Interviewer: The target is an SseB N-terminal domain-containing protein from Oceanithermus: MEALLRKLQEDGVYYVAQTGDAEGVSYATVELNGELFMYAFSSAEAARPLAEAVGGRVHWHPVLAEVFEAFPEELAGLVVDVDLETGEGWLLRPDEVS

The starting binder is a nanobody: ELQLVESGGGLVQAGGSLTVSCAASGRSIGDYNMAWSRQAPGKERELVAGISFLGIPRYADTVKGRFTISRDNAKNTLYLQMNSLKPEDTAMYYCAAARGLPGGRVEGYEYWGQGTQVTVSG

Backbone model:
Amino acid sequence: MEALLRKLQEDGVYYVAQTGDAEGVSYATVELNGELFMYAFSSAEAARPLAEAVGGRVHWHPVLAEVFEAFPEELAGLVVDVDLETGEGWLLRPDEVS
Amino acid sequence: ELQLVESGGGLVQAGGSLTVSCAASGRSIGDYNMAWSRQAPGKERELVAGISFLGIPRYADTVKGRFTISRDNAKNTLYLQMNSLKPEDTAMYYCAAARGLPGGRVEGYEYWGQGTQVTVSG
């Protein structure tokens, strides 16, 4: 956890999004127990498999602490560096990012 | 802090069935990758089943088709349904949880219960 948080703080946060037609930007997200989470990544390389799977593009946000304010939807947290085959990864909530 | 307490172990005849439970407190298990491991006397602890926080289950080859891992996030409880039990299933069964990518390795799990004994006779 600490190593992941340090990397995200130093390098920023990568995420996957599609620019739609009239609807604007569509972010790669998942709903868990009625709460919305955005997929996020510690590197562009880590984000590429999801971007390819959903036909999206890798985007970058430079400041981890601002992520929850930077997005139009109310996020309960981030699912970081998910492995698409196992579903394993890091679930980070706002109180852990501070 | 996440705390895990196993229950439901006991003595069962070979060919029988048993469900063990893991009650969690302090945090929601929905935020964790969860697993069951077991350790027989004189043997290394081994993972028998896992379920990622996204809900994808995994099984050791020795238990596939006989064991089912499941969770109930509303009750904050992890389950292991064990069918067609064999004497070699005799072990202390441990509930485990991890953040990140434990990768099917015991060393990848951060939180552990104290275990519940399952003994298969016959």
């Amino acid at each position: 956890m600490e190593a992941l948080l340090r990397k995200l703080q130093e390098d920023g946060v990568y995420y996957v999004a599609q620019t739609g037609d009239a609807e604007g930007v569509s972010y790669a997200t998942v709903e868990l127990n009625g709460e919305l989470f955005m997929y996020a990544f510690s590197s562009a390389e880590a984000a590429r498999p999801l971007a390819e799977a959903v036909g999206g593009r890798v985007h970058w946000h430079p400041v981890l602490a601002e992520v929850f304010e930077a997005f139009p939807e109310e996020l309960a947290g981030l699912v970081v560096d998910v492995d698409l085959e196992t579903g394993e990864g890091w679930l980070l909530r706002p109180d852990e990012v501070s | 802090e996440l705390q895990l307490v196993e229950s439901g172990g006991g003595l069962v005849q070979a060919g029988g069935s048993l469900t063990v439970s893991c009650a969690a407190s302090g945090r929601s298990i929905g935020d964790y990758n969860m697993a069951w491991s077991r350790q027989a006397p004189g043997k290394e602890r081994e993972l028998v089943a896992g379920i990622s926080f996204l809900g994808i289950p995994r099984y050791a080859d020795t238990v596939k088709g006989r064991f089912t891992i499941s969770r109930d996030n509303a009750k904050n409880t992890l389950y292991l349904q064990m069918n067609s039990l064999k004497p070699e299933d005799t072990a202390m069964y441990y509930c485990a949880a991890a953040r990140g990518l434990p990768g099917g390795r015991v060393e990848g799990y951060e939180y552990w219960g104290q275990g519940t004994q399952v003994t298969v006779s016959g």

Where do they meet?

Designer: All structures and outcomes here are computed rather than measured. Numbering is sequential along each chain, not by an antibody scheme. The site centres on the target strand from G87 to L92. The binder's CDR3 hydrogen-bonds to that strand's backbone, while CDR2 covers a hydrophobic patch around target L32, V79 and L91. In CDR1, D31 forms a salt bridge with target R93.

Interviewer: How is binding affected by R99V?

Designer: Binder R99, in CDR3, rests on target W90, hydrogen-bonds to the L91 backbone and forms a salt bridge with E96. The predicted effect is negative. No reliable pose emerges, but valine's side chain can supply neither polar interaction, which probably explains the loss.

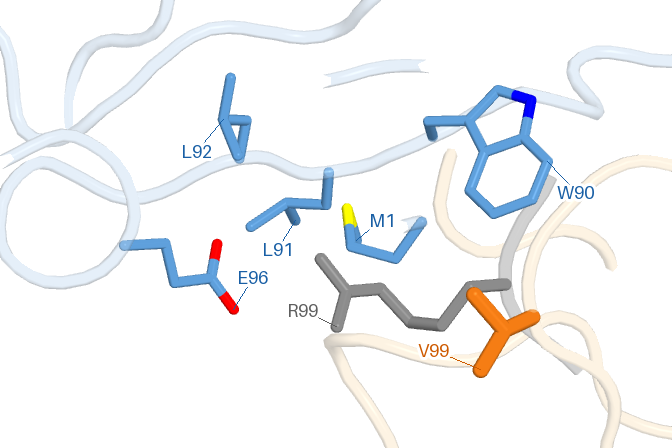
R99V near target W90, L91 and E96, with the old side chain gray, the new one orange and target residues blue. Only one of the repeated predictions is pictured each time, with dashes for its possible hydrogen bonds; the discussion ignores those that don't recur across predictions.

Interviewer: What does L54R do to recognition of the target?

Designer: Binder L54, in CDR2, touches target L32 and G87. Predicted recognition suffers badly. The binder's placement becomes uncertain; presumably a charge is unwelcome against this hydrophobic patch.

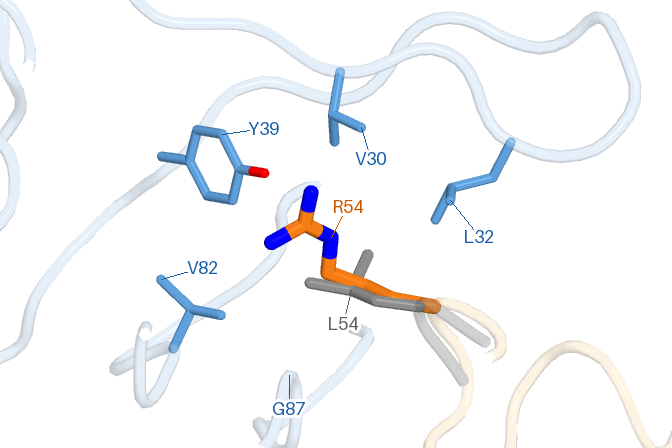
L54R near target V30, L32, Y39 and G87.

Interviewer: Where does N33F stand against the best design so far?

Designer: The binder's N33, in CDR1, lies against target E88. The variant is predicted to fall far behind. Without a dependable pose, I can only suggest that a bulky ring suits this charged neighbour less than a small amide does.

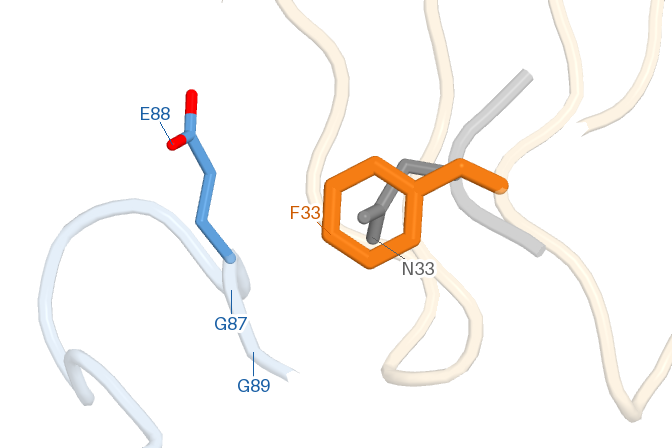
N33F beside target G87, E88 and G89.

Interviewer: Should I worry about F53R?

Designer: Binder F53, in CDR2, nestles among target L32, V79, G89 and L91. Yes, binding is predicted to worsen greatly. The complex is not modelled convincingly, but burying a charge among those nonpolar groups is likely to be costly.

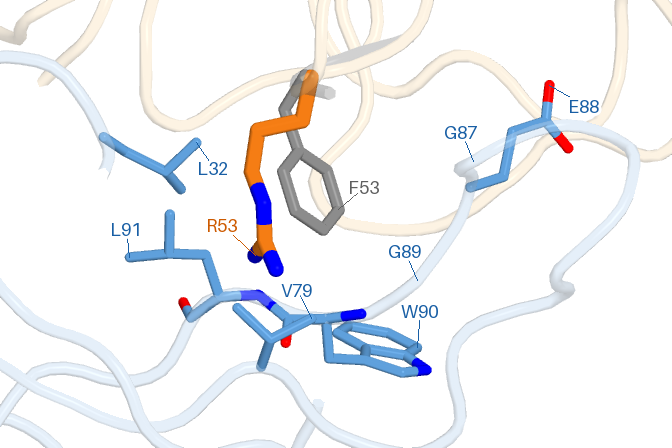
F53R laid onto the earlier design's pose, near target L32, V79, G89 and L91.

Interviewer: What would you anticipate from G100L?

Designer: Binder G100, in CDR3, shares a backbone-to-backbone hydrogen bond with target G89. I expect a steep decline. The new contacts are uncertain, though such a close approach may depend on glycine's small size and flexibility.

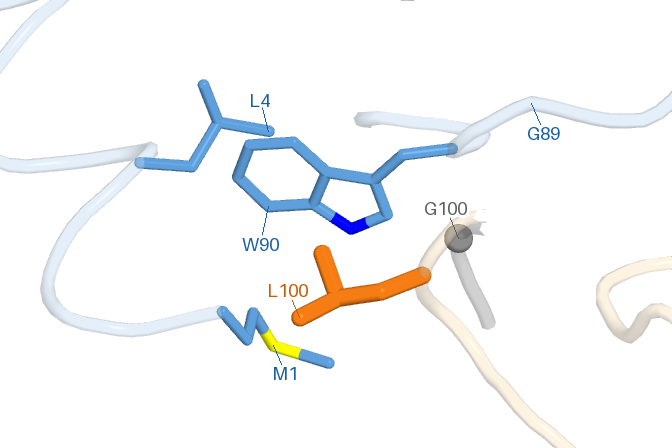
G100L near target M1, L4, G89 and W90.

Interviewer: Would G100R be preferred over the best design so far?

Designer: It replaces the same glycine opposite target G89. No, the starting design is predicted to bind far better. There is no trustworthy pose, but with charged and nonpolar side chains both faring poorly, losing glycine itself looks like the problem.

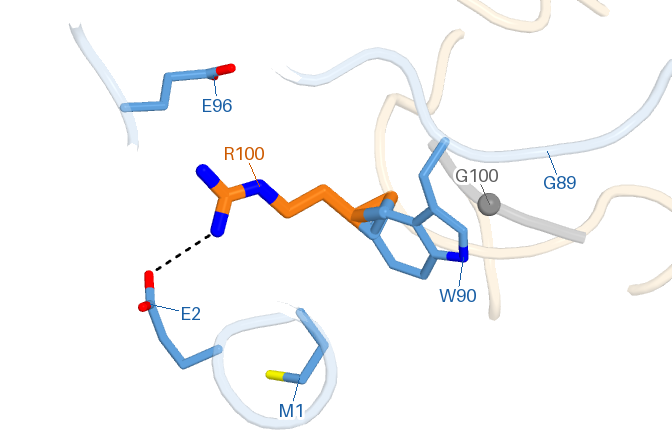
G100R near target M1, G89, W90 and E96.

Interviewer: How does R99F affect binding?

Designer: This swap removes the arginine touching target W90, L91 and E96. The computed effect is strongly negative, and the binding geometry is unresolved. A ring could in principle stack on tryptophan, but it apparently cannot make up for arginine's polar contacts.

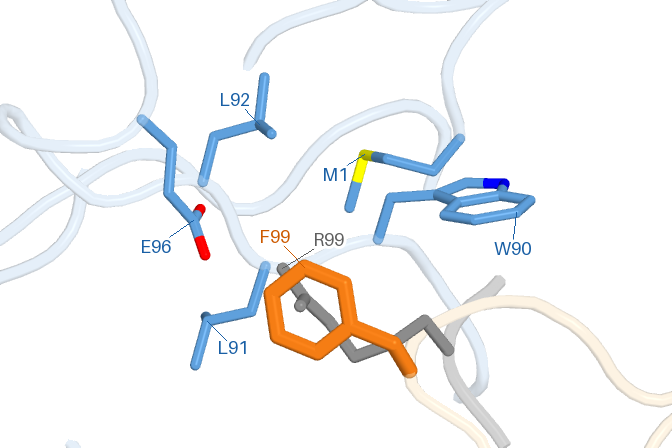
R99F near target W90, L91 and E96.

Interviewer: And how does recognition respond to R99S?

Designer: Again the arginine at target W90, L91 and E96 goes. Modelled recognition suffers severely, with no clear pose. Serine is polar, but it is uncharged and probably too short to reach those partners.

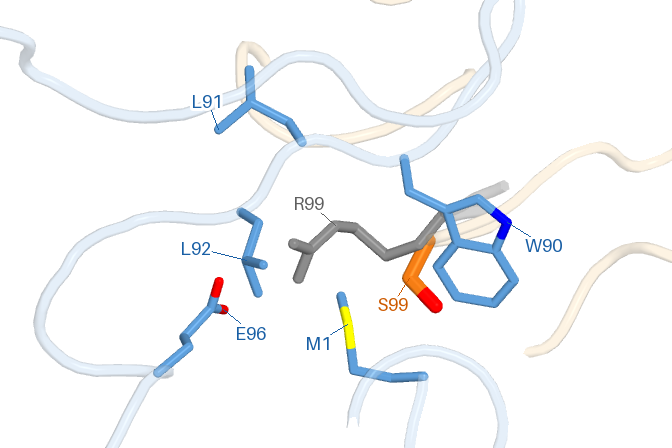
R99S near target W90, L91 and E96.

Interviewer: Where does the P102Y variant stand?

Designer: Binder P102, in CDR3, leans on target E88. The prediction puts the variant behind the starting design. Its placement is too uncertain for contacts to explain why, though proline's rigidity may help shape the loop so that the backbone of binder G103 can hydrogen-bond to E88.

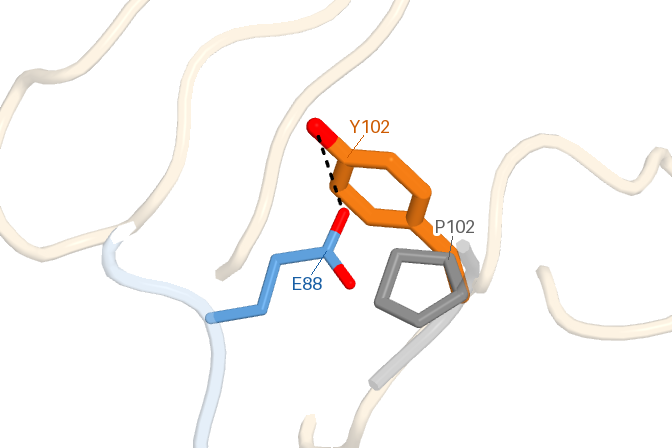
P102Y beside target E88.

Interviewer: Is L54M any cause for concern?

Designer: That is the CDR2 leucine against target L32 and G87. No, the swap is predicted to enhance binding greatly. Methionine keeps both contacts and also reaches target V30 and Y39. Elsewhere, binder F53 picks up target V82 and binder R99 picks up target M1, while binder L101 loses target G89.

A long, flexible, nonpolar chain probably fills this patch more completely. Length alone seems insufficient, given arginine's result here. This is now the best design so far, and L54M is carried forward.

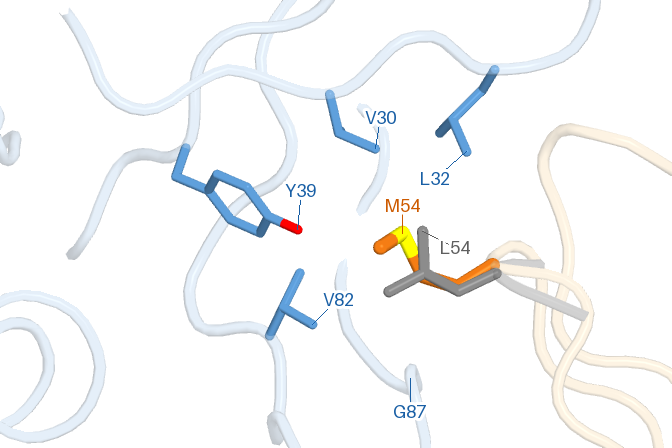
L54M among target V30, L32, Y39, V82 and G87.

Interviewer: On that background, what would you anticipate from R99I?

Designer: Here binder R99 touches target M1 and keeps its bonds to the L91 backbone and E96. I expect a decline. Isoleucine settles against target W90 but makes neither polar interaction. Like valine earlier, it costs less than phenylalanine or serine did, perhaps because beta-branched residues suit the local backbone, although the backgrounds differ.

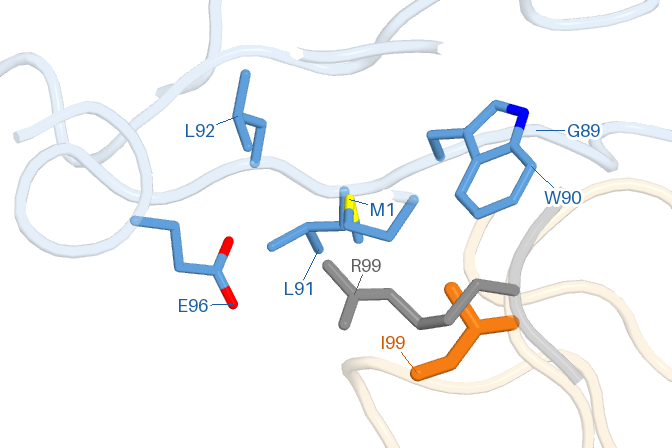
R99I near target M1, W90, L91 and E96.

Interviewer: Would F53Y be preferred for engaging the target?

Designer: Binder F53 now contacts target L32, V79, V82 and the stretch from E88 to L91. No, the best design so far is predicted to bind much better. Tyrosine gains a hydrogen bond to the target's W90 backbone but loses V82 and E88. Binder D31 also slips off target L91, and binder R99 off target M1, while binder L101 regains target G89. Burying and accommodating the hydroxyl may cost more than its hydrogen bond returns.

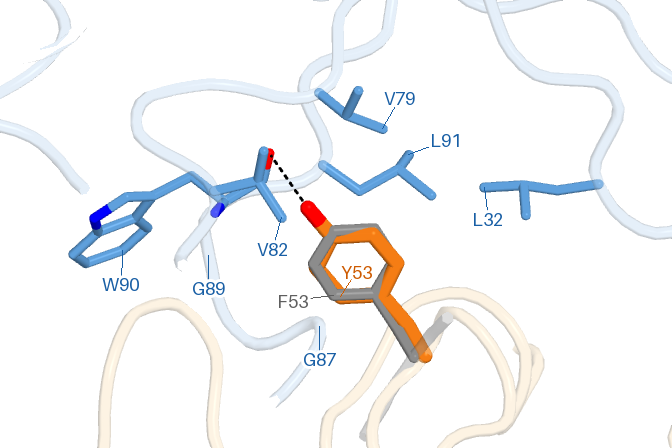
F53Y among target L32, V79, V82, W90 and L91.

Interviewer: How is binding affected by G100L with L54M in place?

Designer: The binder's glycine still pairs with the backbone of target G89. The predicted effect is again strongly negative. This time the leucine can be placed, against target M1 and W90, and binder L101 touches target G89, but the backbone hydrogen bond is gone. That suggests added packing does not compensate for disrupted backbone pairing.

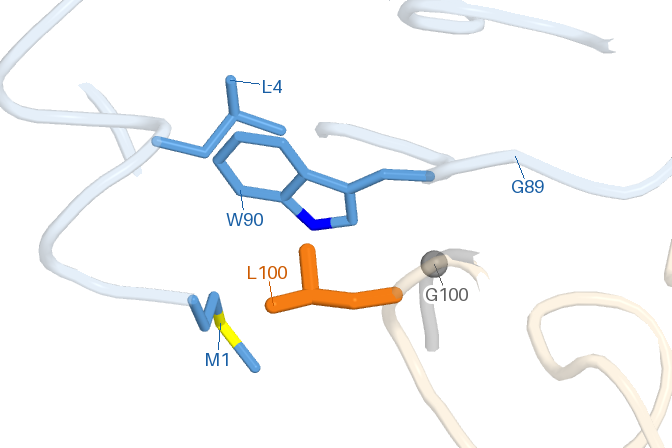
G100L near target M1, L4, G89 and W90.

Interviewer: Help me understand the effect of S52Q on recognition.

Designer: Binder S52, in CDR2, hydrogen-bonds to the backbone of target T86 and G87 and sits against G87 and E88. Predicted recognition suffers greatly. No credible pose is available, but glutamine is probably too long to make the same close-range bonds.

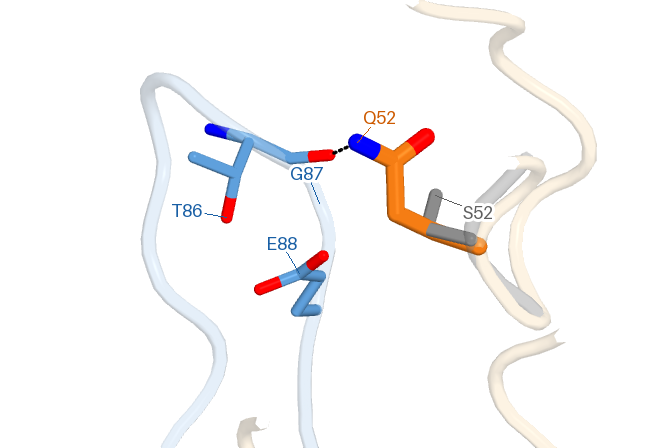
S52Q beside target T86, G87 and E88.

Interviewer: Where does S52F stand relative to the best design so far?

Designer: It replaces the same serine, tucked against target T86 to E88. It is computed to be far behind, with the binder's position in doubt. Phenylalanine has no hydroxyl and, like glutamine, adds bulk where there seems to be little room.

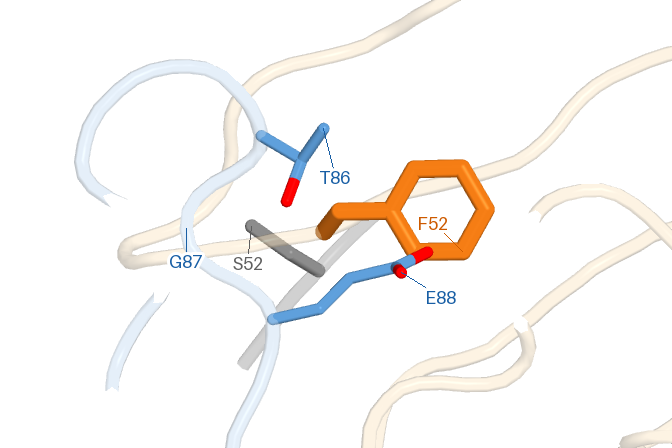
S52F laid onto the earlier design's pose, beside target T86, G87 and E88.

Interviewer: Should I worry about L101F?

Designer: Binder L101, in CDR3, rests on target E88. No, binding is predicted to improve. Phenylalanine keeps E88 and adds target D81 and G89, and the binder's framework residue N73 now meets target N33. Some contacts drop away: binder N33 with target E88, binder F53 with target W90, and binder R99 with target M1. The broad ring probably covers the strand better where G89 leaves it open, although the shifts elsewhere may contribute. This swap is kept.

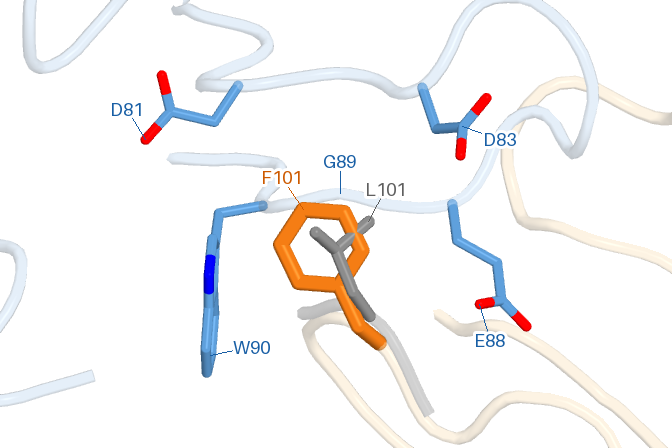
L101F near target D81, E88 and G89.

Interviewer: Which design comes out best overall?

Designer: L54M+L101F, which has a confidently modelled interface and is predicted to bind far better than the start: ELQLVESGGGLVQAGGSLTVSCAASGRSIGDYNMAWSRQAPGKERELVAGISFMGIPRYADTVKGRFTISRDNAKNTLYLQMNSLKPEDTAMYYCAAARGFPGGRVEGYEYWGQGTQVTVSG

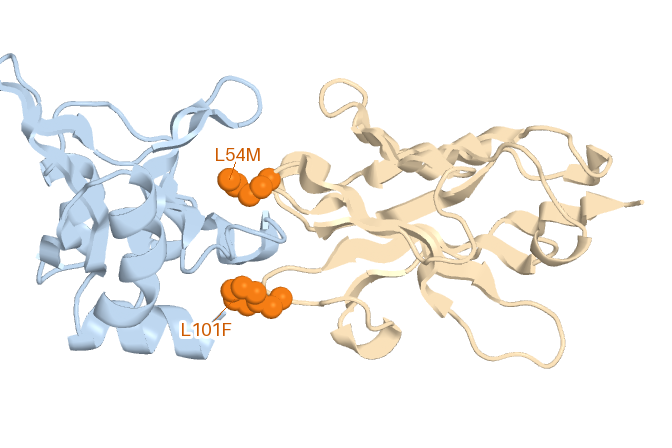
The whole final complex, with the target pale blue, the binder pale orange and the L54M+L101F side chains as orange spheres.

Interviewer: So what does this target want from a binder?

Designer: The predictions favor nonpolar coverage around precise backbone contacts. In CDR2, that means phenylalanine at 53 against target L32, V79 and L91, methionine at 54 reaching V30 and Y39, and a small serine at 52 bonding to the T86 and G87 backbone.

In CDR3, they favor arginine at 99 for target L91 and E96, glycine at 100 for pairing with G89, an aromatic ring at 101 and proline at 102. The final model also has salt bridges from binder D31 to target R93 and from binder R58 to target E88, though no variant tests them.

They argue against charge at binder positions 53 and 54, even a hydroxyl at 53, bulk at 33 or 52, and giving up R99 or G100 for extra hydrophobic contact.